The target is an acyl carrier protein from Gemmatimonas sp., a member of the family of small proteins that carry growing acyl chains during biosynthesis. The site is a mostly helical surface, with hydrophobic side chains bordered by acidic ones. An 82-residue minibinder meets it with its second and third helices.

Target sequence: MSESTALQVRAVFTSVLGVPAEQLSDDASPDTIPSWDSLTHINLMLDIEGACGVQFEPDELMELRTVGAVVQRVVAARA

Starting binder: MNLDELSFEELLEEVKILLRELKAEIANAESLTEDEREAYEFMVEIVARDFEEVERSGSDASKAREIIRVLRRLIEKLRAAA

The two are predicted to dock like this:
């Protein structure tokens, strides 16, 4: 379950950010990936909602700032 | 409407319309907590800043389309929560 979820979330990251999966460690963030700017972050979080069937609170959209944090939040939502 | 079919000027006008709409929705939403309202307002500031750069550029239709998509989805999200 959570491994499949992690792969699904990372697929959205690769699609939106235009980077290979190798750059998407759990610690990857807007600070480490140049294409991950503030506007793209909002778009990315909204795409994850649609792709994974989860609803983020508005404050969570801006507070989840690493690949790992987003994966864990989606895993928690599906549990 | 296919955003690829709009001229740059039409894209700028659509951004202005959607920004006005989103701000009004945030202001009128009775169900938002203070934290939720602050989050939406912060996102409006991000979008507005990027829009100013697009306006200054005179040519970045790709960014304008990205802004429009984000704005439409934020409005939809806000309305779904109401």
């Amino acid at each position: 379950m959570s491994e499949s979820t992690a792969l699904q979330v990372r697929a959205v990251f690769t699609s939106v950010l235009g980077v290979p999966a190798e750059q998407l460690s759990d610690d990857a963030s807007p600070d480490t990936i140049p294409s991950w700017d503030s506007l793209t972050h909002i778009n990315l979080m909204l795409d994850i909602e649609g792709a994974c069937g989860v609803q983020f609170e508005p404050d969570e959209l801006m507070e989840l700032r690493t690949v790992g944090a987003v994966v864990q939040r989606v895993v928690a939502a599906r549990a | 409407m296919n955003l690829d079919e709009l001229s740059f000027e039409e894209l700028l006008e659509e951004v202005k319309i959607l920004l006005r709409e989103l701000k009004a929705e945030i202001a009128n939403a009775e169900s938002l907590t203070e934290d939720e309202r602050e989050a939406y307002e912060f996102m409006v500031e991000i979008v507005a800043r990027d829009f100013e750069e697009v306006e200054r550029s005179g040519s970045d239709a790709s960014k304008a389309r990205e802004i429009i998509r984000v704005l439409r989805r934020l409005i939809e999200k806000l309305r779904a929560a109401a």

All structures here are computed, as is every verdict on whether a mutation helps, hurts or preserves binding; nothing is measured. Each step mutates the best design so far and is compared with it.

## Step 1: E36K, A39R, E66I and I67F

On binder helix 2, E36 and A39 rest on target P58, with E36 near target E57 and A39 also touching target D59. On helix 3, E66 and I67 contact target L39, and E66 hydrogen bonds to target T40. Should all four mutations be made, recognition of the target is predicted to deteriorate, so they are set aside.

K36 removes a like-charge pairing and R39 forms a salt bridge with target E63, but I66 cannot hydrogen bond to T40, and binder I46 loses its packing. These losses may outweigh the better charge match.

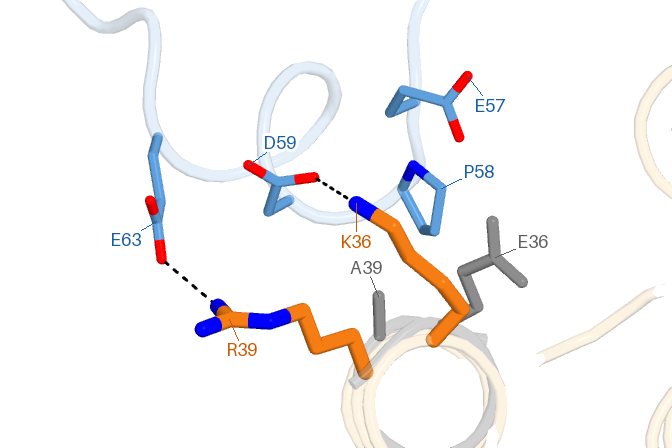
A39R and E36K beside target E57, P58, D59 and E63, with old side chains in gray, new ones in orange and target residues in blue. Here and below, any dashes link polar atoms that lie close in one sampled model; a bond that most other predictions lack is treated as absent in the text.

## Step 2: F42Y, I46W, V70A and L74M

Binder F42 lies against target M62, and I46 against target S38 and I42. On helix 3, V70 touches target L39, I42 and N43, while L74 spans target I42 and L46. If these mutations are applied, binding is expected to go down, and the starting design stays.

Y42 keeps its partner and W46 reaches as far as target P30 and H41, but A70 and M74 hold only I42. New contacts at the edge may be a poor trade for central hydrophobic packing.

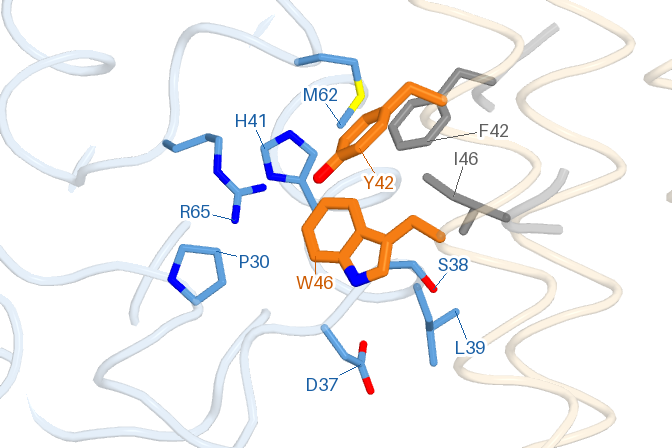
I46W and F42Y with target P30, D37, S38, H41 and M62.

## Step 3: V70K

Binder V70, on helix 3, nestles among target L39, I42 and N43. The V70K variant shows much poorer predicted binding and is dropped.

No reliable bound arrangement emerges, so its contacts cannot be read. A long, charged lysine probably fits badly where a small hydrophobic group was shielded from water.

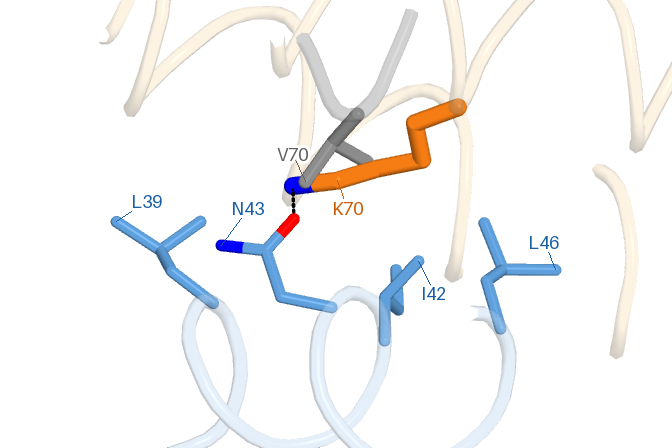
V70K with target L39, I42, N43 and L46.

## Step 4: K63R and E66Q

On binder helix 3, K63 forms a salt bridge with target D37, while E66 touches target L39 and hydrogen bonds to T40. With K63R and E66Q, the binder is predicted to be tighter, and it becomes the best design so far.

R63 keeps the bridge and adds packing on L39. Q66 preserves the glutamate's contacts without bringing negative charge to an acidic target. Either or both could supply the gain.

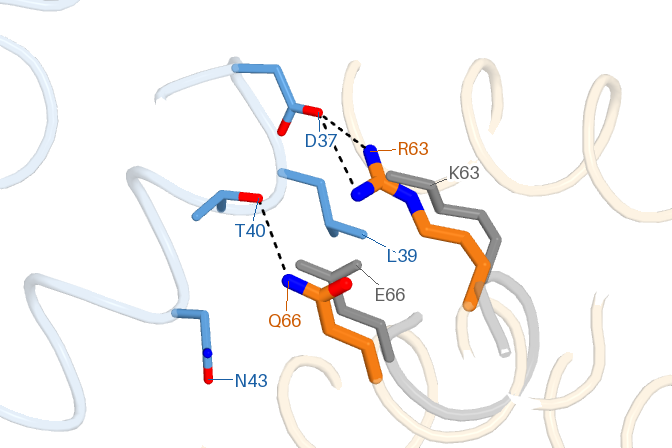
E66Q and K63R with target D37, L39, T40 and N43.

## Step 5: R63Y

The new binder R63 pairs with target D37 and leans on target L39. R63Y weakens modelled binding, so arginine stays.

Tyrosine still touches L39 but cannot form the salt bridge, and binder D50 and I67 lose contact with L39. The positive charge seems to help seat this end of the helix.

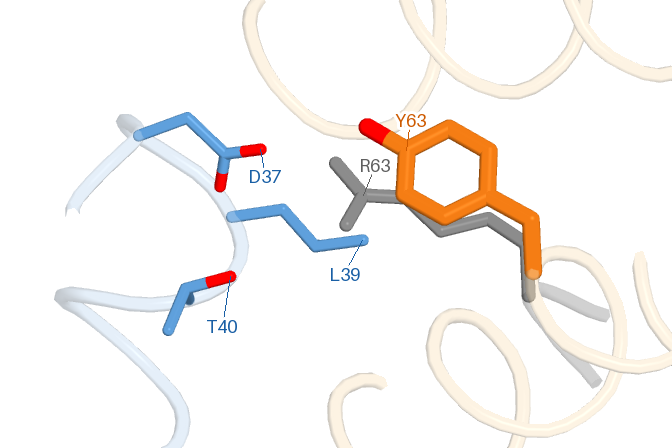
R63Y with target D37, L39 and T40.

## Step 6: E36D, Y40D, L74I and K77R

Binder E36 and Y40 rest on target P58, and L74 on target I42 and L46. K77 forms a salt bridge with target E49 and a hydrogen bond to the target F56 backbone. Together, the mutations are predicted to strongly disfavor complex formation and are discarded.

R77 keeps both polar links. However, D36 lies near both E57 and D59 of the target, D40 hardly reaches P58, and I74 loses L46. Added repulsion and thinner packing are plausible causes.

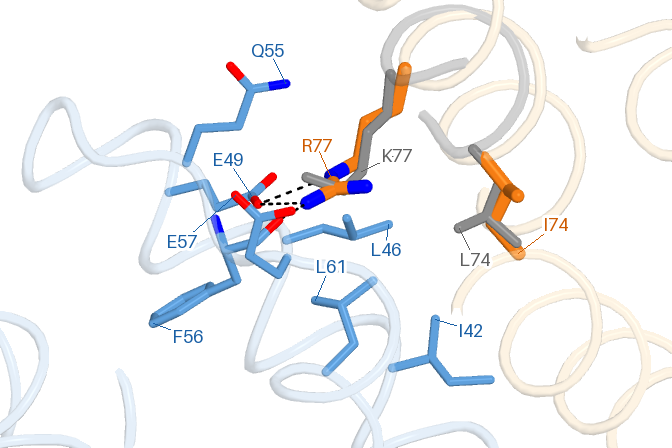
K77R and L74I with target I42, L46, E49 and F56.

## Step 7: E36M, V47I, Q66H and L74M

Binder E36 touches target P58, and V47 only grazes target L39. Q66 contacts target L39 and T40, and L74 covers target I42 and L46. Should this set be introduced, predicted recognition deteriorates sharply, so it is not kept.

M36 stays on P58 and I47 remains marginal. H66 reaches target N43 but gives up the T40 hydrogen bond, while M74 again misses L46. Either loss could contribute.

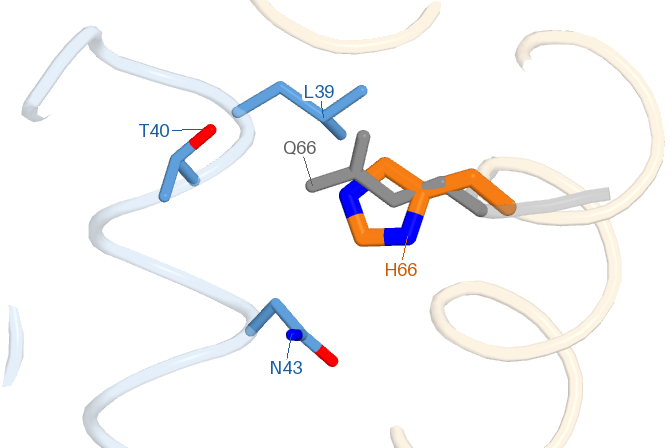
Q66H with target L39, T40 and N43.

## Step 8: R63M

Binder R63 holds target D37 through its charge and also packs against target L39. If R63M is applied, computed binding goes down, and arginine is retained.

Methionine is long and flexible but neutral, and it only brushes L39. As with tyrosine, the salt bridge disappears, supporting the inference that charge matters here.

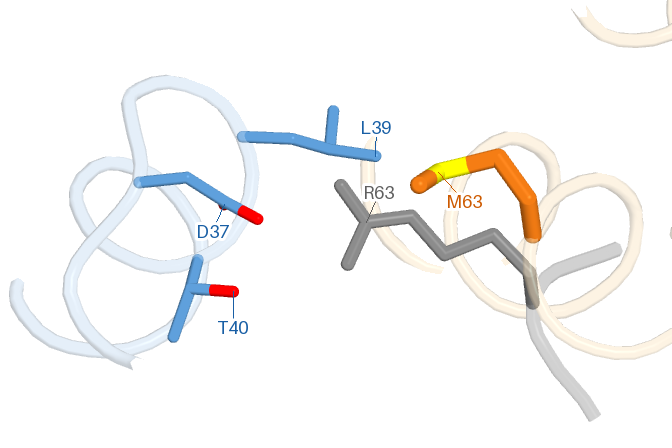
R63M with target D37, L39 and T40.

## Step 9: E36A

On helix 2, binder E36 sits against target P58, close to target E57. The E36A variant shows better predicted binding and is carried forward.

Alanine keeps the P58 contact without a negative charge, so relief of repulsion is the likely benefit. Lysine and methionine also removed that charge, but their companion mutations may have masked any gain.

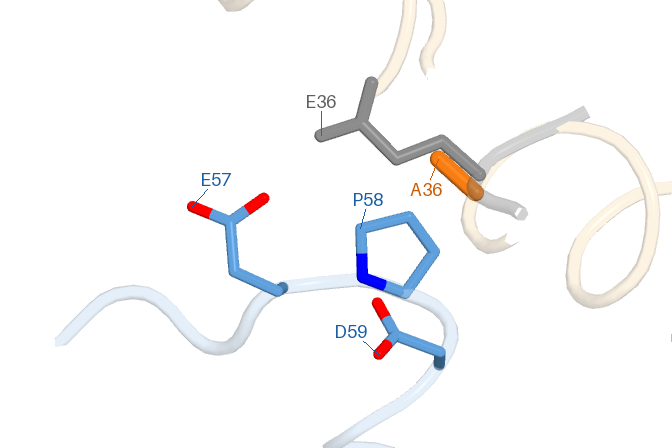
E36A with target E57, P58 and D59.

## Step 10: M43F and L74M

Binder M43, on helix 2, lies among target I42, P58 and M62, while L74 touches target I42 and L46. The double mutant is predicted to be far looser than the best design so far and is left behind.

F43 exchanges P58 for target L61, and M74 once more loses L46. A rigid ring may fit less well than flexible methionine, but the two effects cannot be separated.

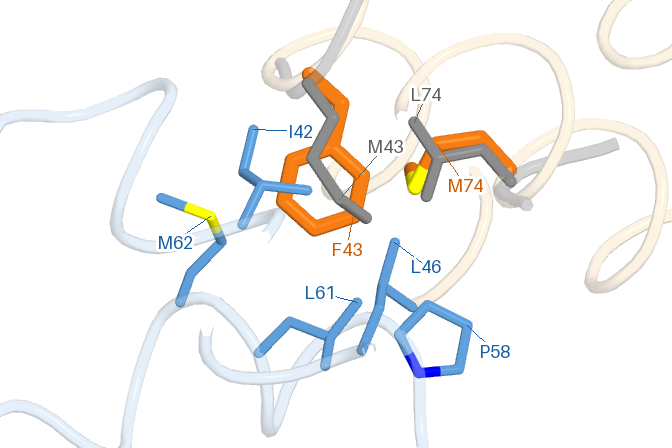
M43F and L74M with target I42, L46, P58, L61 and M62.

## Step 11: D35S

Binder D35, on helix 2, touches target D59, another acid. D35S has essentially no effect on predicted binding and is not adopted here.

Serine keeps the contact and removes the like-charge pairing. The contacts do not explain why this brings no gain when E36A does.

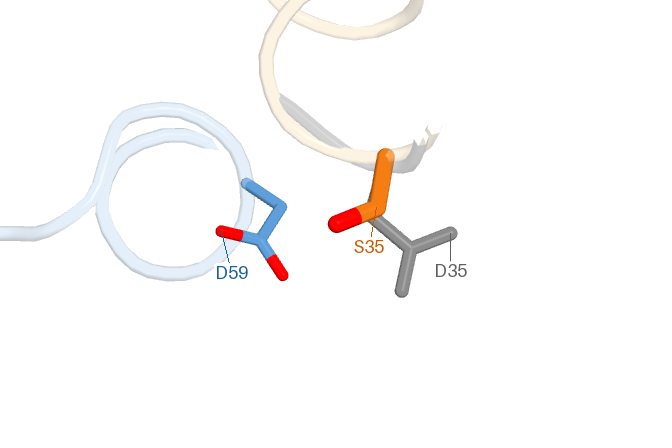
D35S with target D59.

## Step 12: V47Y and R73K

Binder V47 scarcely reaches target L39. R73 forms a salt bridge with target D47, packs against target L46 and hydrogen bonds to its backbone. These mutations are expected to strongly disfavor complex formation, so neither is kept.

Y47 now contacts target L39 and I42. K73 keeps the bridge but moves its hydrogen bond to target N43. Meanwhile, binder I46 and L74 both lose I42, suggesting that the bulky tyrosine may crowd out existing packing.

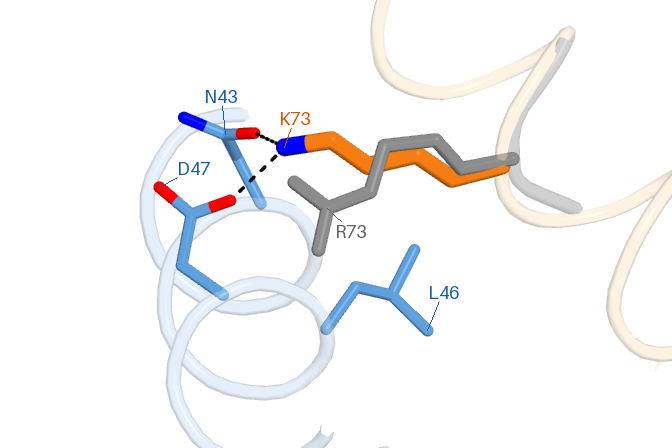
R73K with target N43, L46 and D47.

## Step 13: L74H

Binder L74, on helix 3, bridges the hydrophobic target residues I42 and L46. Should L74H be made, recognition is predicted to deteriorate greatly, and leucine stays.

Histidine retains L46 but loses I42, and helix 2 sheds contacts with target P58 and D59. With the mutation isolated, it appears that a polar ring cannot replace leucine's fit across this greasy patch.

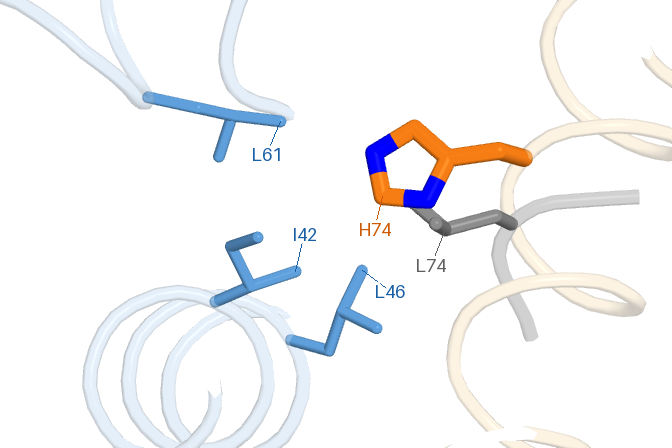
L74H with target I42, L46 and L61.

## Step 14: A36L, Y40W, I46L and L74S

Binder A36 and Y40 touch target P58, I46 contacts target S38 and I42, and L74 spans target I42 and L46. If all four are changed, modelled binding falls steeply, so the set is dropped.

L36 shifts to target D59, and W40 extends to target L61 and M62. Binder L46, however, loses target I42, which S74 only skims. Uncovering that central residue probably costs more than tryptophan adds.

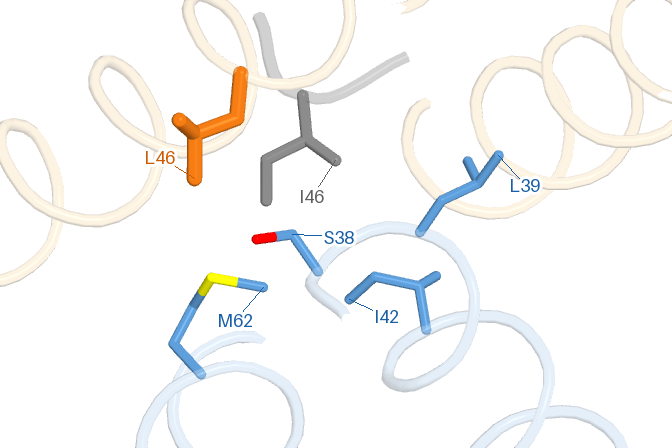
I46L with target S38, L39, I42 and M62.

## Step 15: A39L, Y40F, D50M and R73Y

Binder A39 touches target P58 and D59, Y40 touches P58, and D50 touches target L39. R73 engages target L46 and D47. This variant shows much poorer predicted binding and is not retained.

The binder docks differently: Y73 lands on target P58, binder L39 moves to target M62, M50 meets target L39 and I42, and F40 has no stable partner. With the whole interface rearranged, no single mutation can be blamed.

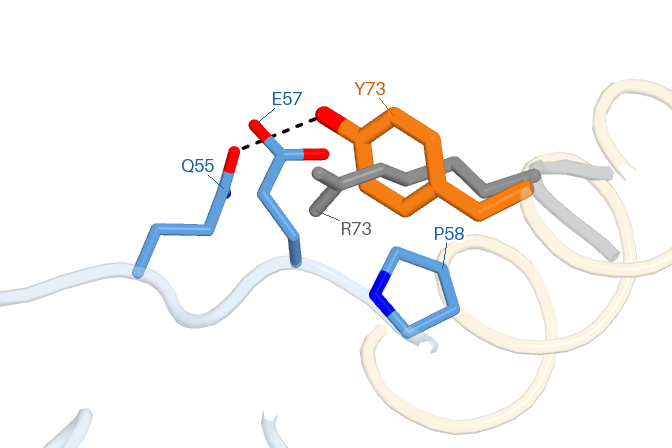
R73Y with target Q55, E57 and P58, the old binder overlaid on the new pose.

## Step 16: D35S, F42E, D50A and R73S

On binder helix 2, D35 touches target D59, F42 target M62, and D50 target L39. On helix 3, R73 contacts target L46 and forms a salt bridge with target D47. The combined mutant is predicted to bind more tightly and becomes the best design so far.

All four positions keep some packing, though S73 gives up the bridge and the backbone hydrogen bond. Binder I46 gains target L39, and Q66 gains a hydrogen bond to target N43. Smaller side chains may let the helices settle better, but credit cannot be assigned; D35S alone was neutral.

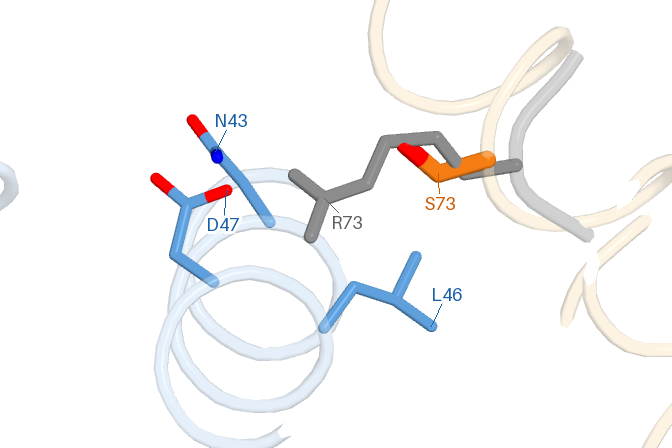
R73S with target N43, L46 and D47.

## Step 17: V70R and S73D

Binder V70 sits among target L39, I42 and N43, and S73 rests on target L46. V70R with S73D greatly weakens predicted binding, so both are discarded.

R70 forms a salt bridge with target D47 but abandons L39 and I42. D73 hardly touches L46, and binder R63 loses its bridge to target D37. The result echoes V70K, although the added acid may share the blame.

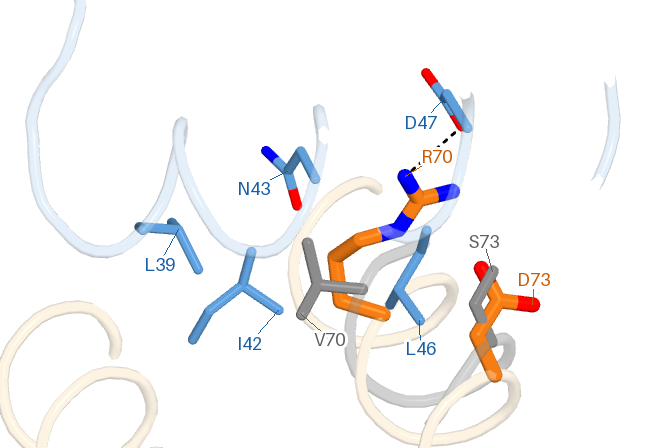
V70R and S73D with target L39, I42, N43, L46 and D47.

## What the target wants

The best design overall comes from step 16 and carries D35S, E36A, F42E, D50A, K63R, E66Q and R73S. Its modelled interface is confident, and it is predicted to bind far better than the start.

Final binder: MNLDELSFEELLEEVKILLRELKAEIANAESLTESAREAYEEMVEIVARAFEEVERSGSDASRARQIIRVLRSLIEKLRAAA

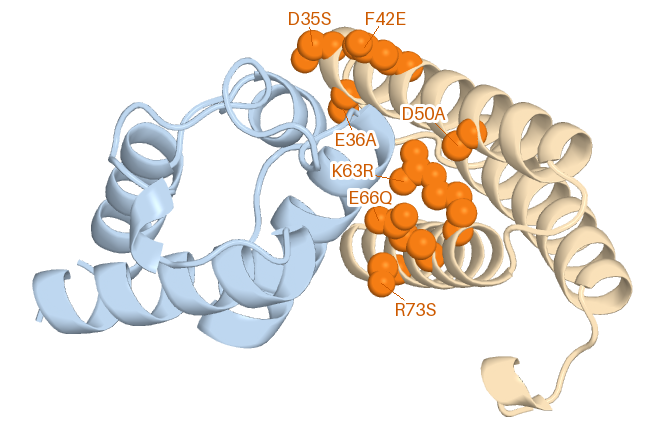
The final complex, with the target in pale blue, the binder in pale orange and side chains that differ from the start as orange spheres.

The predictions favor a snug hydrophobic center, with binder M43, I46, I67, V70 and L74 covering target L39, I42, L46, L61 and M62. The clearest preferences are small, nonpolar valine at 70 and leucine at 74, which reaches both I42 and L46. Binder A36, A39 and Y40 extend the surface over target P58.

Around that center, they favor a positive side chain at binder 63 for target D37, and small, neutral alanine at 36 near target E57. The best design also uses Q66 to hydrogen bond with target T40 and N43, and K77 to engage target E49 and the F56 backbone, though neither is tested alone. Small residues suffice at binder 35, 50 and 73, and the salt bridge to target D47 appears dispensable.

The predictions argue against long, charged residues at binder 70, polar ones at 74, an acid at 36 and loss of the charge at 63. They also give no support to extra bulk or new salt bridges that come at the expense of packing on target L39, I42 and L46.